Q: The target is the O-methyltransferase MdmC from Pseudomonadota: MNSSLQQIAFQQQWSNVDDYLEKVLLHPSPNLDKTLEYNTSQGLPAIDVSPLQGQFLHMMVQISGAKRILEFGTLGGYSSQCMAAALPDDGLLITLEKEPEVAKVALHNIERAQLDHKIRIIVGDASKTLPTLAEEEPFDLIFIDADKESSLLYLDWSIRLGRPGSIIIIDNVIREGAILHEQRDKSTDGICQALESMLKRPEITVTALQMVGKKGWDGFALLRINTNK

The starting binder is a nanobody: EVQLVESGGGVVQPGGSLRLSCAASGFTIIGSRLYWYRQAAGIERELIASIGRYGLAEYVDSVKGRFTISRDNSENTMYLQMNSLRAEDTGLYYCATSNYFKRGGGLVWGQGTLVTVSS

Structure prediction before any mutation:
């Protein structure tokens, strides 16, 4: 069996399985579909979570009972919509986006979905925004999906902004295996710094899951802030 | 409109080299997994190389060591450097990407560029 040919054939299988699962597990979602179309038309890169990954985030909100969600990295608002749709009527998702033009795309999509009463986009440098959030109620669920160079900083803030029992999800932690390379780009280095800090933090319980699909090979880390009482 | 356009094909002698380009328009290739396929006369298209969003390149054995796939996100273009070309490399070369732009969308294909290796 040719290992290179087998790897290429597996990618086709992963994509086909994702397409099948999307068809048989997910209800049609016109607003999410329009979000992807609009994002493309506005020049945004296709780095949104997949529909299946978006549904996973939706279910994590339901399972955790989250009422307050923090998201690092809005992009066009796909994952924001997935998670906010699971919030109760009085729930809030705060999503941080550095680029004003990207935030405008996300706002358009969020308004079309009629989720603008549950989602607040904060534009700007996260280093200036995060301290102001510390003056508010803690977050029940935090999704880290922004510039990976700053992953350690975002992890530190997430632990501070959470509470005992809060869930933290860090996306893109496998990066096609680049985390094992001795020479890494800044994004992969940032992810590795965050991952390598985990055992030094007695206040969290952590795991990571690899994923394959139509977006290729990646994965996420899942953390819970311990309740120790 | 989402499009992929191949260029750089042509006629070359055995042992020669060609560089194929795949230019994307209507979307940015950042975040996309990209593929090269080829189709010889009377044969189905075969996947020969792929490159992931983070740069992981994979090849079938028949081209490994001779072909190099690369991407330039700033130019919105993917490349296939083909060295040590053989007669069996003759065919129509297509670039492709997964259709991330709507659910269940399959692949987006270019129209192809012809490579002929002949003495």
């Amino acid at each position: 069996m040719n290992s290179s040919l087998q790897q290429i054939a597996f990618q086709q299988q992963w994509s086909n399985v994702d397409d099948y699962l999307e068809k048989v597990l997910l209800h049609p979602s016109p607003n999410l579909d329009k979000t992807l179309e609009y994002n493309t038309s506005q020049g945004l890169p296709a780095i949104d979570v997949s529909p299946l990954q978006g549904q996973f985030l939706h279910m994590m909100v339901q399972i955790s009972g989250a009422k307050r969600i923090l998201e690092f990295g809005t992009l066009g608002g796909y994952s924001s919509q997935c998670m906010a749709a699971a919030l109760p009527d009085d729930g809030l998702l705060i999503t941080l986006e550095k680029e004003p033009e990207v935030a405008k795309v996300a706002l358009h999509n969020i308004e079309r979905a009629q989720l603008d009463h549950k989602i607040r986009i904060i534009v700007g440098d996260a280093s200036k925004t995060l301290p102001t959030l510390a003056e508010e109620e803690p977050f029940d669920l935090i999704f880290i999906d922004a510039d990976k160079e700053s992953s350690l900083l975002y992890l530190d803030w997430s632990i501070r902004l959470g509470r005992p029992g809060s869930i933290i999800i860090i996306d893109n932690v496998i990066r096609e295996g680049a985390i094992l390379h001795e020479q890494r780009d800044k994004s992969t280095d940032g992810i590795c710094q965050a991952l390598e800090s985990m055992l030094k933090r007695p206040e969290i319980t952590v795991t990571a899951l690899q994923m394959v699909g139509k977006k290729g090979w990646d994965g996420f880390a899942l953390l819970r802030i311990n309740t120790n009482k | 409109e989402v499009q992929l356009v191949e260029s750089g094909g042509g006629v070359v002698q055995p042992g020669g080299s060609l560089r194929l380009s795949c230019a994307a328009s209507g979307f940015t290739i950042i975040g996309s997994r990209l593929y090269w396929y080829r189709q010889a006369a009377g044969i189905e298209r075969e996947l020969i190389a792929s490159i992931g969003r983070y740069g992981l390149a994979e090849y079938v054995d028949s081209v490994k060591g001779r072909f190099t796939i690369s991407r330039d996100n700033s130019e919105n273009t993917m490349y296939l450097q083909m060295n040590s070309l053989r007669a069996e490399d003759t065919g129509l070369y297509y670039c492709a990407t997964s259709n991330y732009f709507k659910r269940g969308g399959g692949l987006v294909w270019g129209q192809g560029t012809l490579v002929t290796v002949s003495s």

Where does it sit?

A: Numbering each chain sequentially, CDR1 lies against target Pro45 and Ala46 and reaches Gln11. CDR2 hydrogen-bonds through its backbone to target Glu176, and CDR3 forms a salt bridge with target Asp33. All structures and binding outcomes here are predictions from modelling, not measurements.

Q: Each variant is built on the best design so far, the reference, and compared with it. What does R33Y+Y54H do?

A: Predicted affinity holds level, so the reference stays. Binder Tyr33 trades arginine's salt bridge with target Glu176 for a hydrogen bond and broader packing, while His54 loses tyrosine's hydrogen bonds to target Asn172 and Asp218. The two effects may cancel.

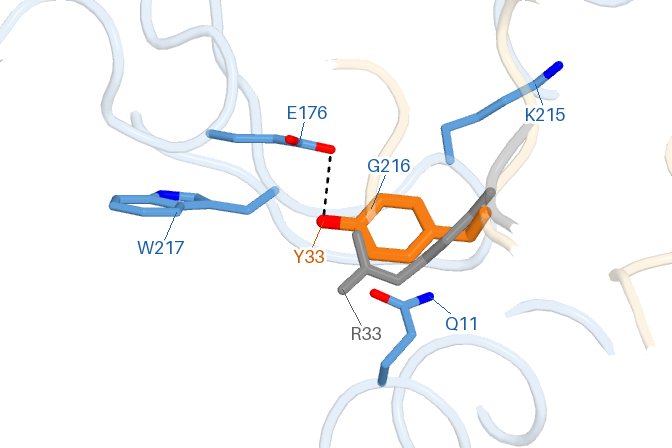
R33Y near target Gln11, Glu176 and Lys215, with the old side chain gray, the new one orange and target residues blue. Throughout, dashed lines are the polar contacts of just the one model drawn; the discussion ignores those that don't recur across predictions.

Q: What about Y54W?

A: Computed binding goes down. Binder Tyr54 rests against target Arg175 and Glu176 while hydrogen-bonding to Asn172 and Asp218. Tryptophan may be too bulky there, but it cannot be placed reliably in the model.

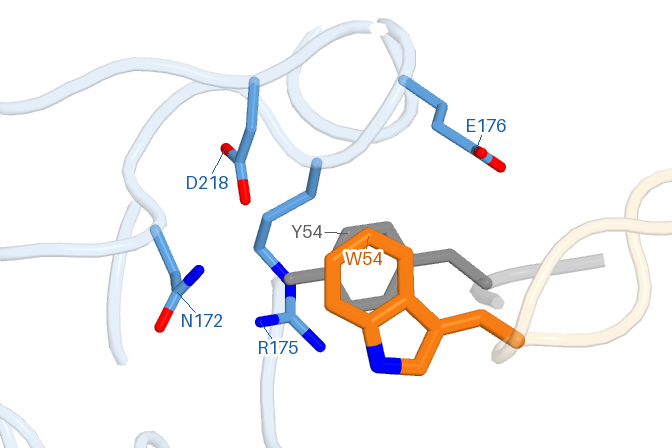
Y54W with target Asn172, Arg175, Glu176 and Asp218.

Q: And S32L, in CDR1?

A: Predicted affinity rises, and this becomes the reference. Serine has no stable partner on the target, whereas leucine lies against target Ala46, probably adding useful nonpolar contact.

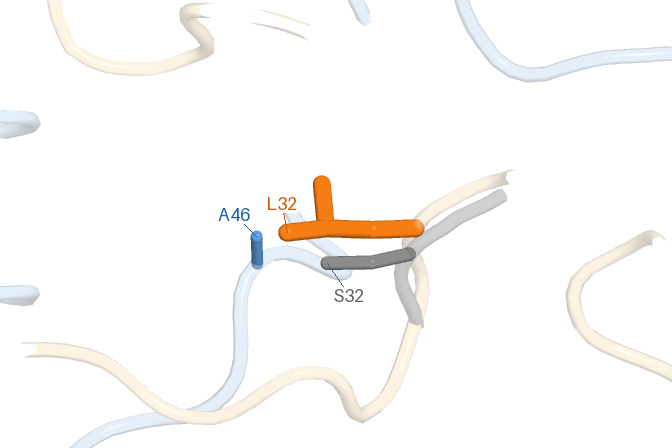
S32L beside target Ala46.

Q: How does R53Q fare?

A: It is predicted to be harmless, but is not kept. Glutamine removes a positive charge near target Lys215 and hydrogen-bonds to that residue's backbone. The lack of gain suggests that the repulsion costs little.

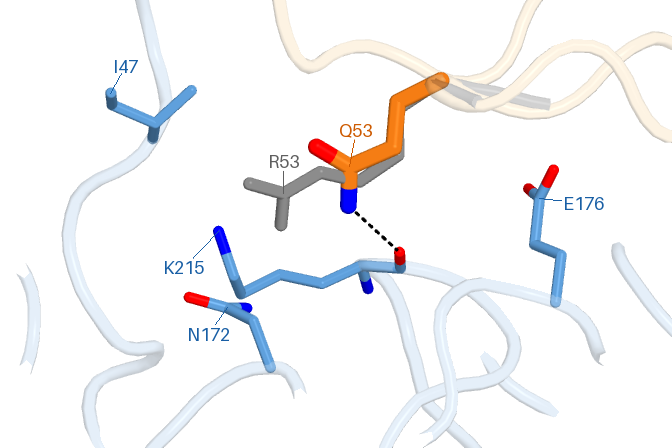
R53Q with target Ile47, Asn172, Glu176 and Lys215.

Q: What happens with G31M?

A: This is a far poorer predicted binder. Binder Gly31 only grazes target Ala46 and Ile47. Methionine may lack room or distort CDR1, though there is no dependable structure to show either.

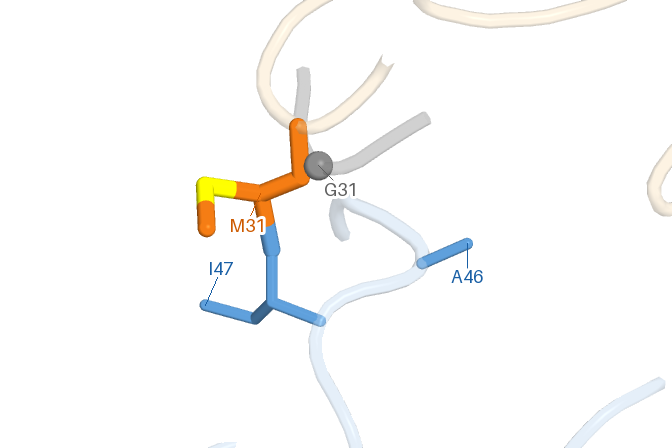
G31M beside target Ala46 and Ile47.

Q: And Y35A?

A: Computed binding goes up, and the swap is carried forward. Tyrosine only brushes target Ser15, alanine makes no lasting contact, and binder Arg33 loses its salt bridge to target Glu176. These contacts do not explain the gain.

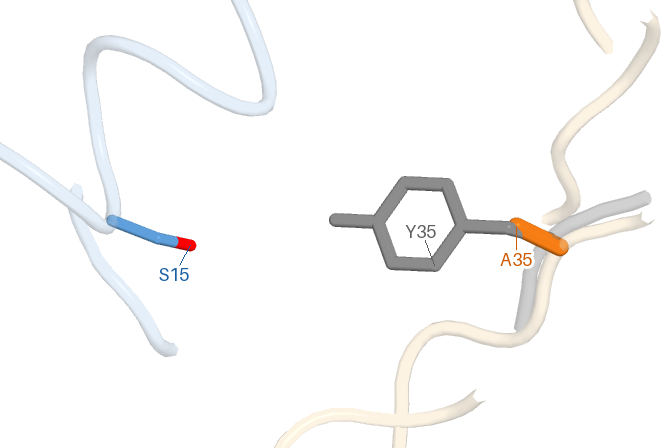
Y35A beside target Ser15.

Q: What does R33V do?

A: It is predicted to be advantageous and joins the reference. Valine keeps arginine's packing against target Gln11 and adds Lys215, while binder Ser50 also settles against that glutamine. A compact, uncharged side chain plausibly suits the carbon portions of those target residues.

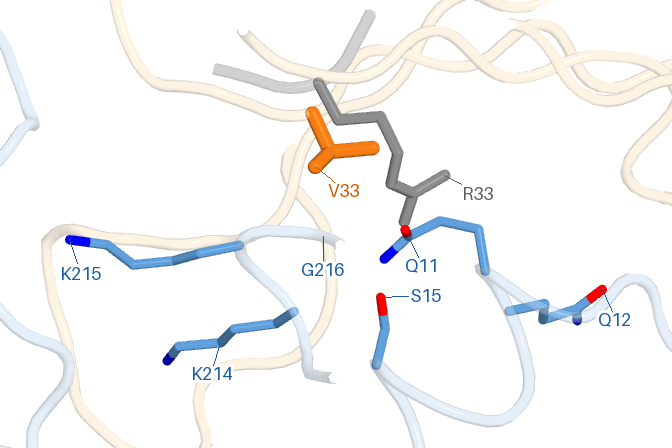
R33V with target Gln11, Gln12 and Lys215.

Q: How about S50N?

A: Computed binding is essentially unchanged, so serine stays. Asparagine leans on target Gln11 just as serine does. Elsewhere, binder Tyr54 gains packing with target Asp218, while binder Glu58 loses target Ala9 and Phe10.

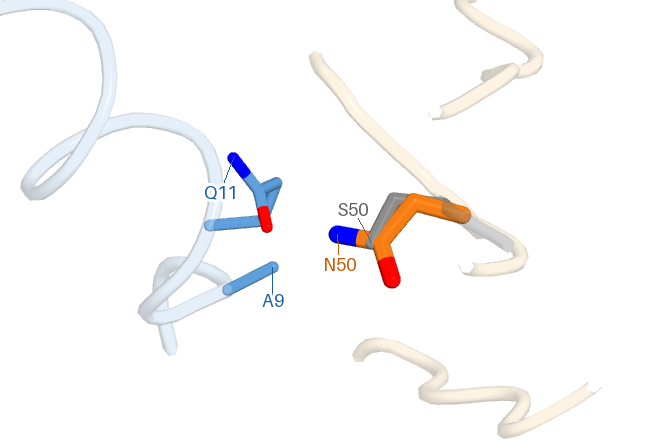
S50N with target Ala9 and Gln11.

Q: What comes of F27L+A35Y?

A: The pair gives a better predicted binder and a new reference. Binder Leu27, like phenylalanine, only skims the target. Unlike alanine, the restored Tyr35 packs against target Gln11 and hydrogen-bonds to Ser15. Binder Thr28 and Tyr37 also gain hydrogen bonds, to target Ala46 and Gln12 respectively. Tyrosine may fit better beside binder Val33 than beside arginine, but neither swap can be credited alone.

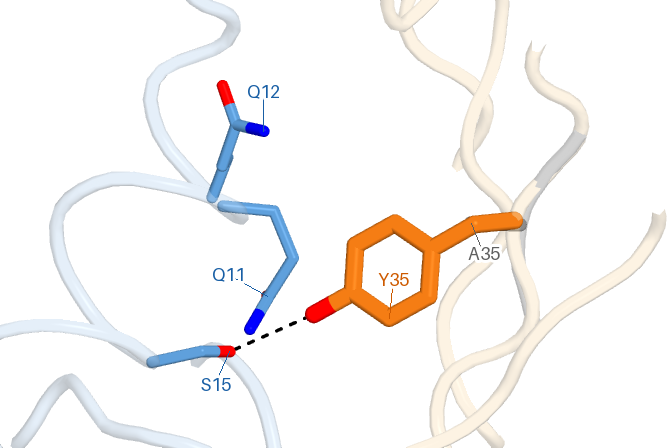
A35Y with target Gln11, Gln12 and Ser15.

Q: And G105R, in CDR3?

A: Predicted affinity falls. Glycine sits lightly by target Asp19, whereas arginine ends up near target Lys23, where the two positive charges may repel. Binder Thr28 also loses its hydrogen bond.

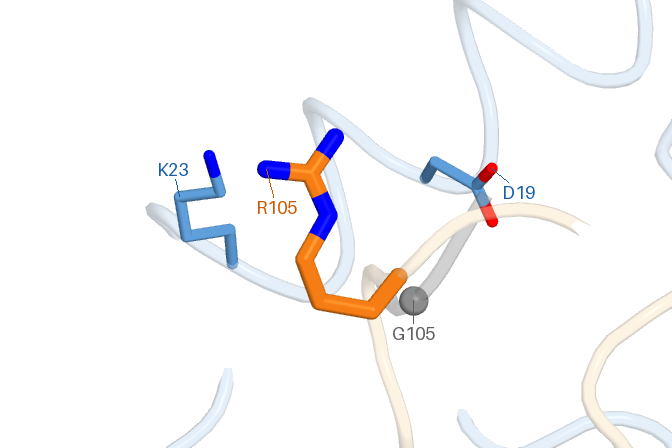
G105R with target Asp19 and Lys23.

Q: What about G55T+G105A?

A: Together they are predicted to be harmful. Binder Thr55 keeps the backbone bond to target Glu176, and binder Ala105 finds no steady partner. Binder Thr28 and Leu32 lose hold of target Ala46, although binder Tyr100 gains contacts. Either swap could be responsible.

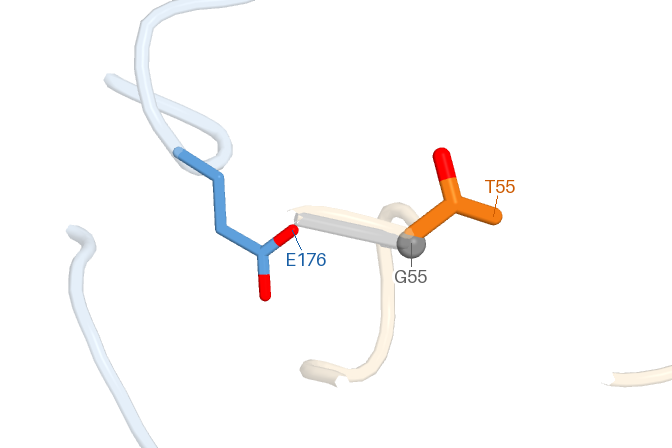
G55T beside target Glu176.

Q: How does R53W compare?

A: It is a poorer predicted binder. Tryptophan keeps the backbone bond to target Glu176 and removes the charge near Lys215, but binder Thr28 and Tyr54 lose hydrogen bonds to target Ala46 and Asn172. Since glutamine is tolerated here, the bulky ring is a likelier cause than the lost charge.

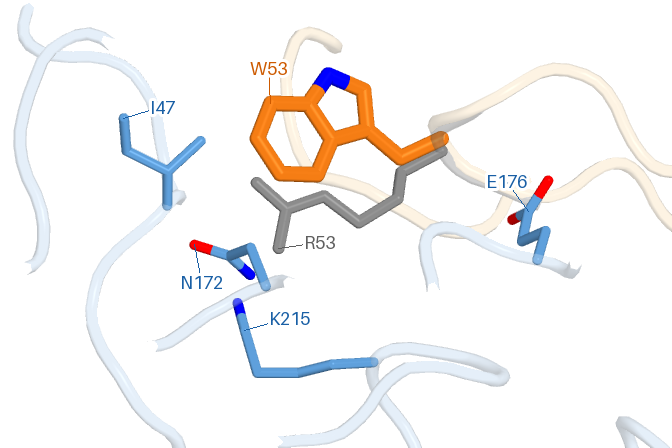
R53W with target Ile47, Asn172, Glu176 and Lys215.

Q: And T28Y+Y54R?

A: Predicted affinity stays about the same, and neither swap is kept. Binder Tyr28 trades the bond to target Ala46 for packing against Gly43. Binder Arg54 gives up target Asn172 and Asp218 for a salt bridge with Asp185 and a hydrogen bond to Thr188, but approaches the target's positive Arg175. Gains and losses may balance.

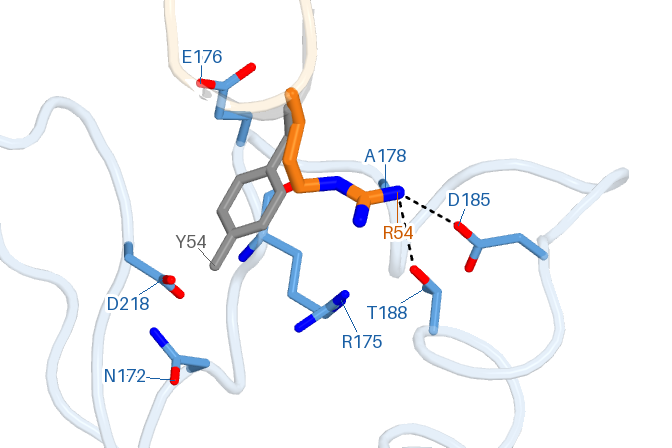
Y54R with target Arg175, Glu176, Asp185 and Thr188.

Q: What does L56Y do?

A: It is predicted to be tolerated, without displacing the reference. Tyrosine retains leucine's packing and backbone bond with target Glu176 but loses Trp217, which suggests that contact is dispensable.

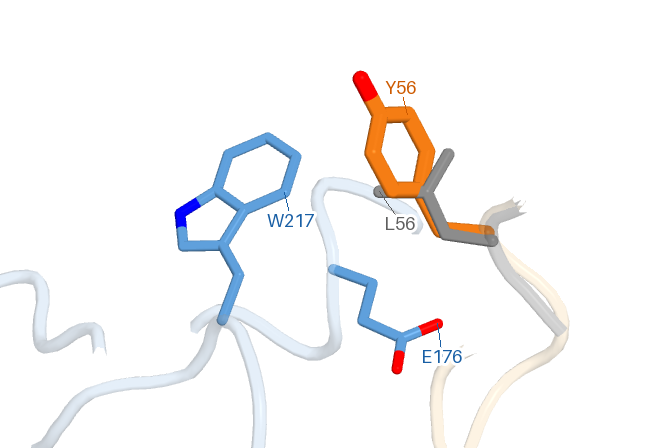
L56Y with target Glu176 and Trp217.

Q: How about V33Q?

A: Computed binding goes down. Glutamine hydrogen-bonds to target Gln11 but loses valine's packing there and against Lys215. Binder Tyr35 also loses target Gln11 and Ser15. The new polar contact apparently fails to repay those losses.

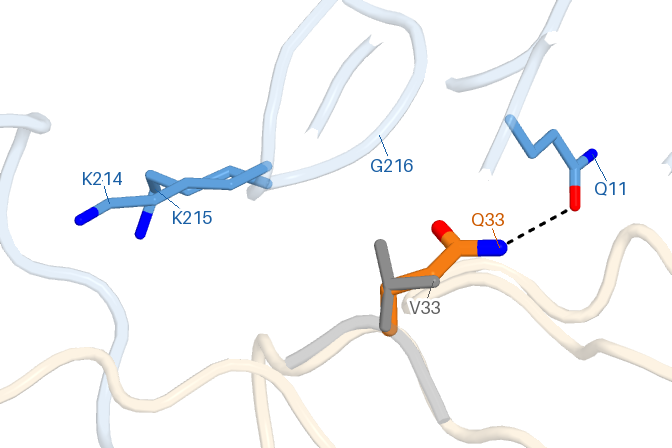
V33Q with target Gln11 and Lys215.

Q: And G26A?

A: Predicted affinity hardly moves, so glycine stays. Either residue only grazes target Thr40, and the added methyl group seems to have little to act on.

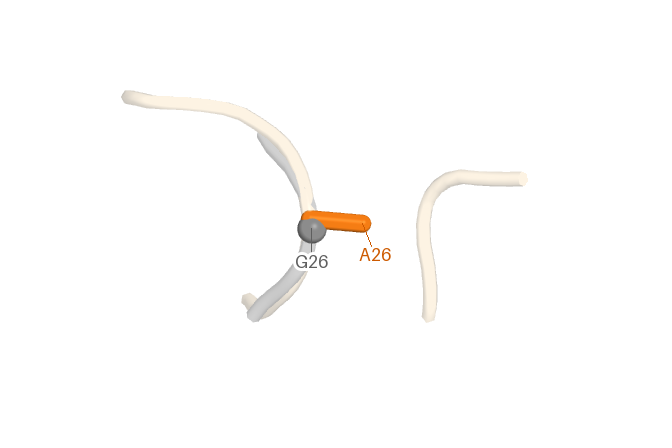
G26A, with no target residue close enough to be drawn.

Q: What happens with G55L?

A: The swap is predicted to be harmless, and the reference stands. The bond to target Glu176 comes from the backbone, which leucine also supplies. Binder Tyr54 loses target Asn172 and Asp218 at no evident cost.

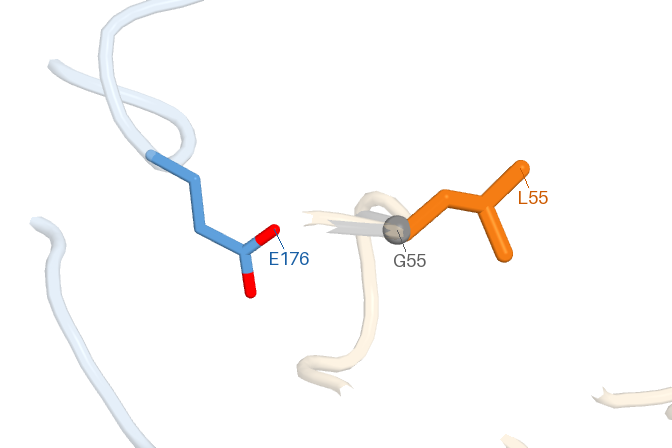
G55L beside target Glu176.

Q: Which design is best overall?

A: The one carrying F27L+S32L+R33V, with tyrosine back at position 35. It is a far better predicted binder than the start, and its interface is modelled with confidence: EVQLVESGGGVVQPGGSLRLSCAASGLTIIGLVLYWYRQAAGIERELIASIGRYGLAEYVDSVKGRFTISRDNSENTMYLQMNSLRAEDTGLYYCATSNYFKRGGGLVWGQGTLVTVSS

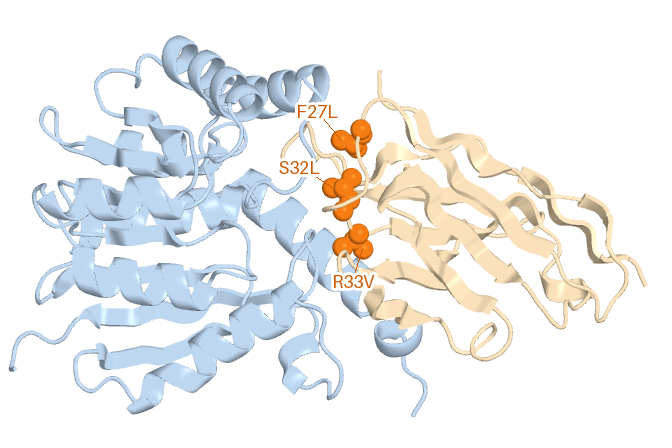
The final complex, with the target pale blue, the binder pale orange and side chains that differ from the start as orange spheres.

Q: So what does this target want from a binder?

A: The predictions favor nonpolar packing from CDR1, with leucine at binder position 32 against target Ala46 and compact valine at 33 against target Gln11 and Lys215. Binder Tyr35 seems to depend on context: alanine is preferred alongside Arg33, yet the best design has tyrosine alongside Val33 and Leu27.

Binder positions 53 to 56 hold target Glu176 through backbone hydrogen bonds, which may be why they accept several side chains without improving. In CDR3, binder Tyr100 and Phe101 lay aromatic rings against target Leu36, and binder Arg103 pairs with target Asp33, though no variant tests these.

The predictions disfavor tryptophan at binder positions 53 and 54, glutamine at 33, arginine at 105 near target Lys23, the G55T+G105A pair and, most strongly, methionine in place of binder Gly31.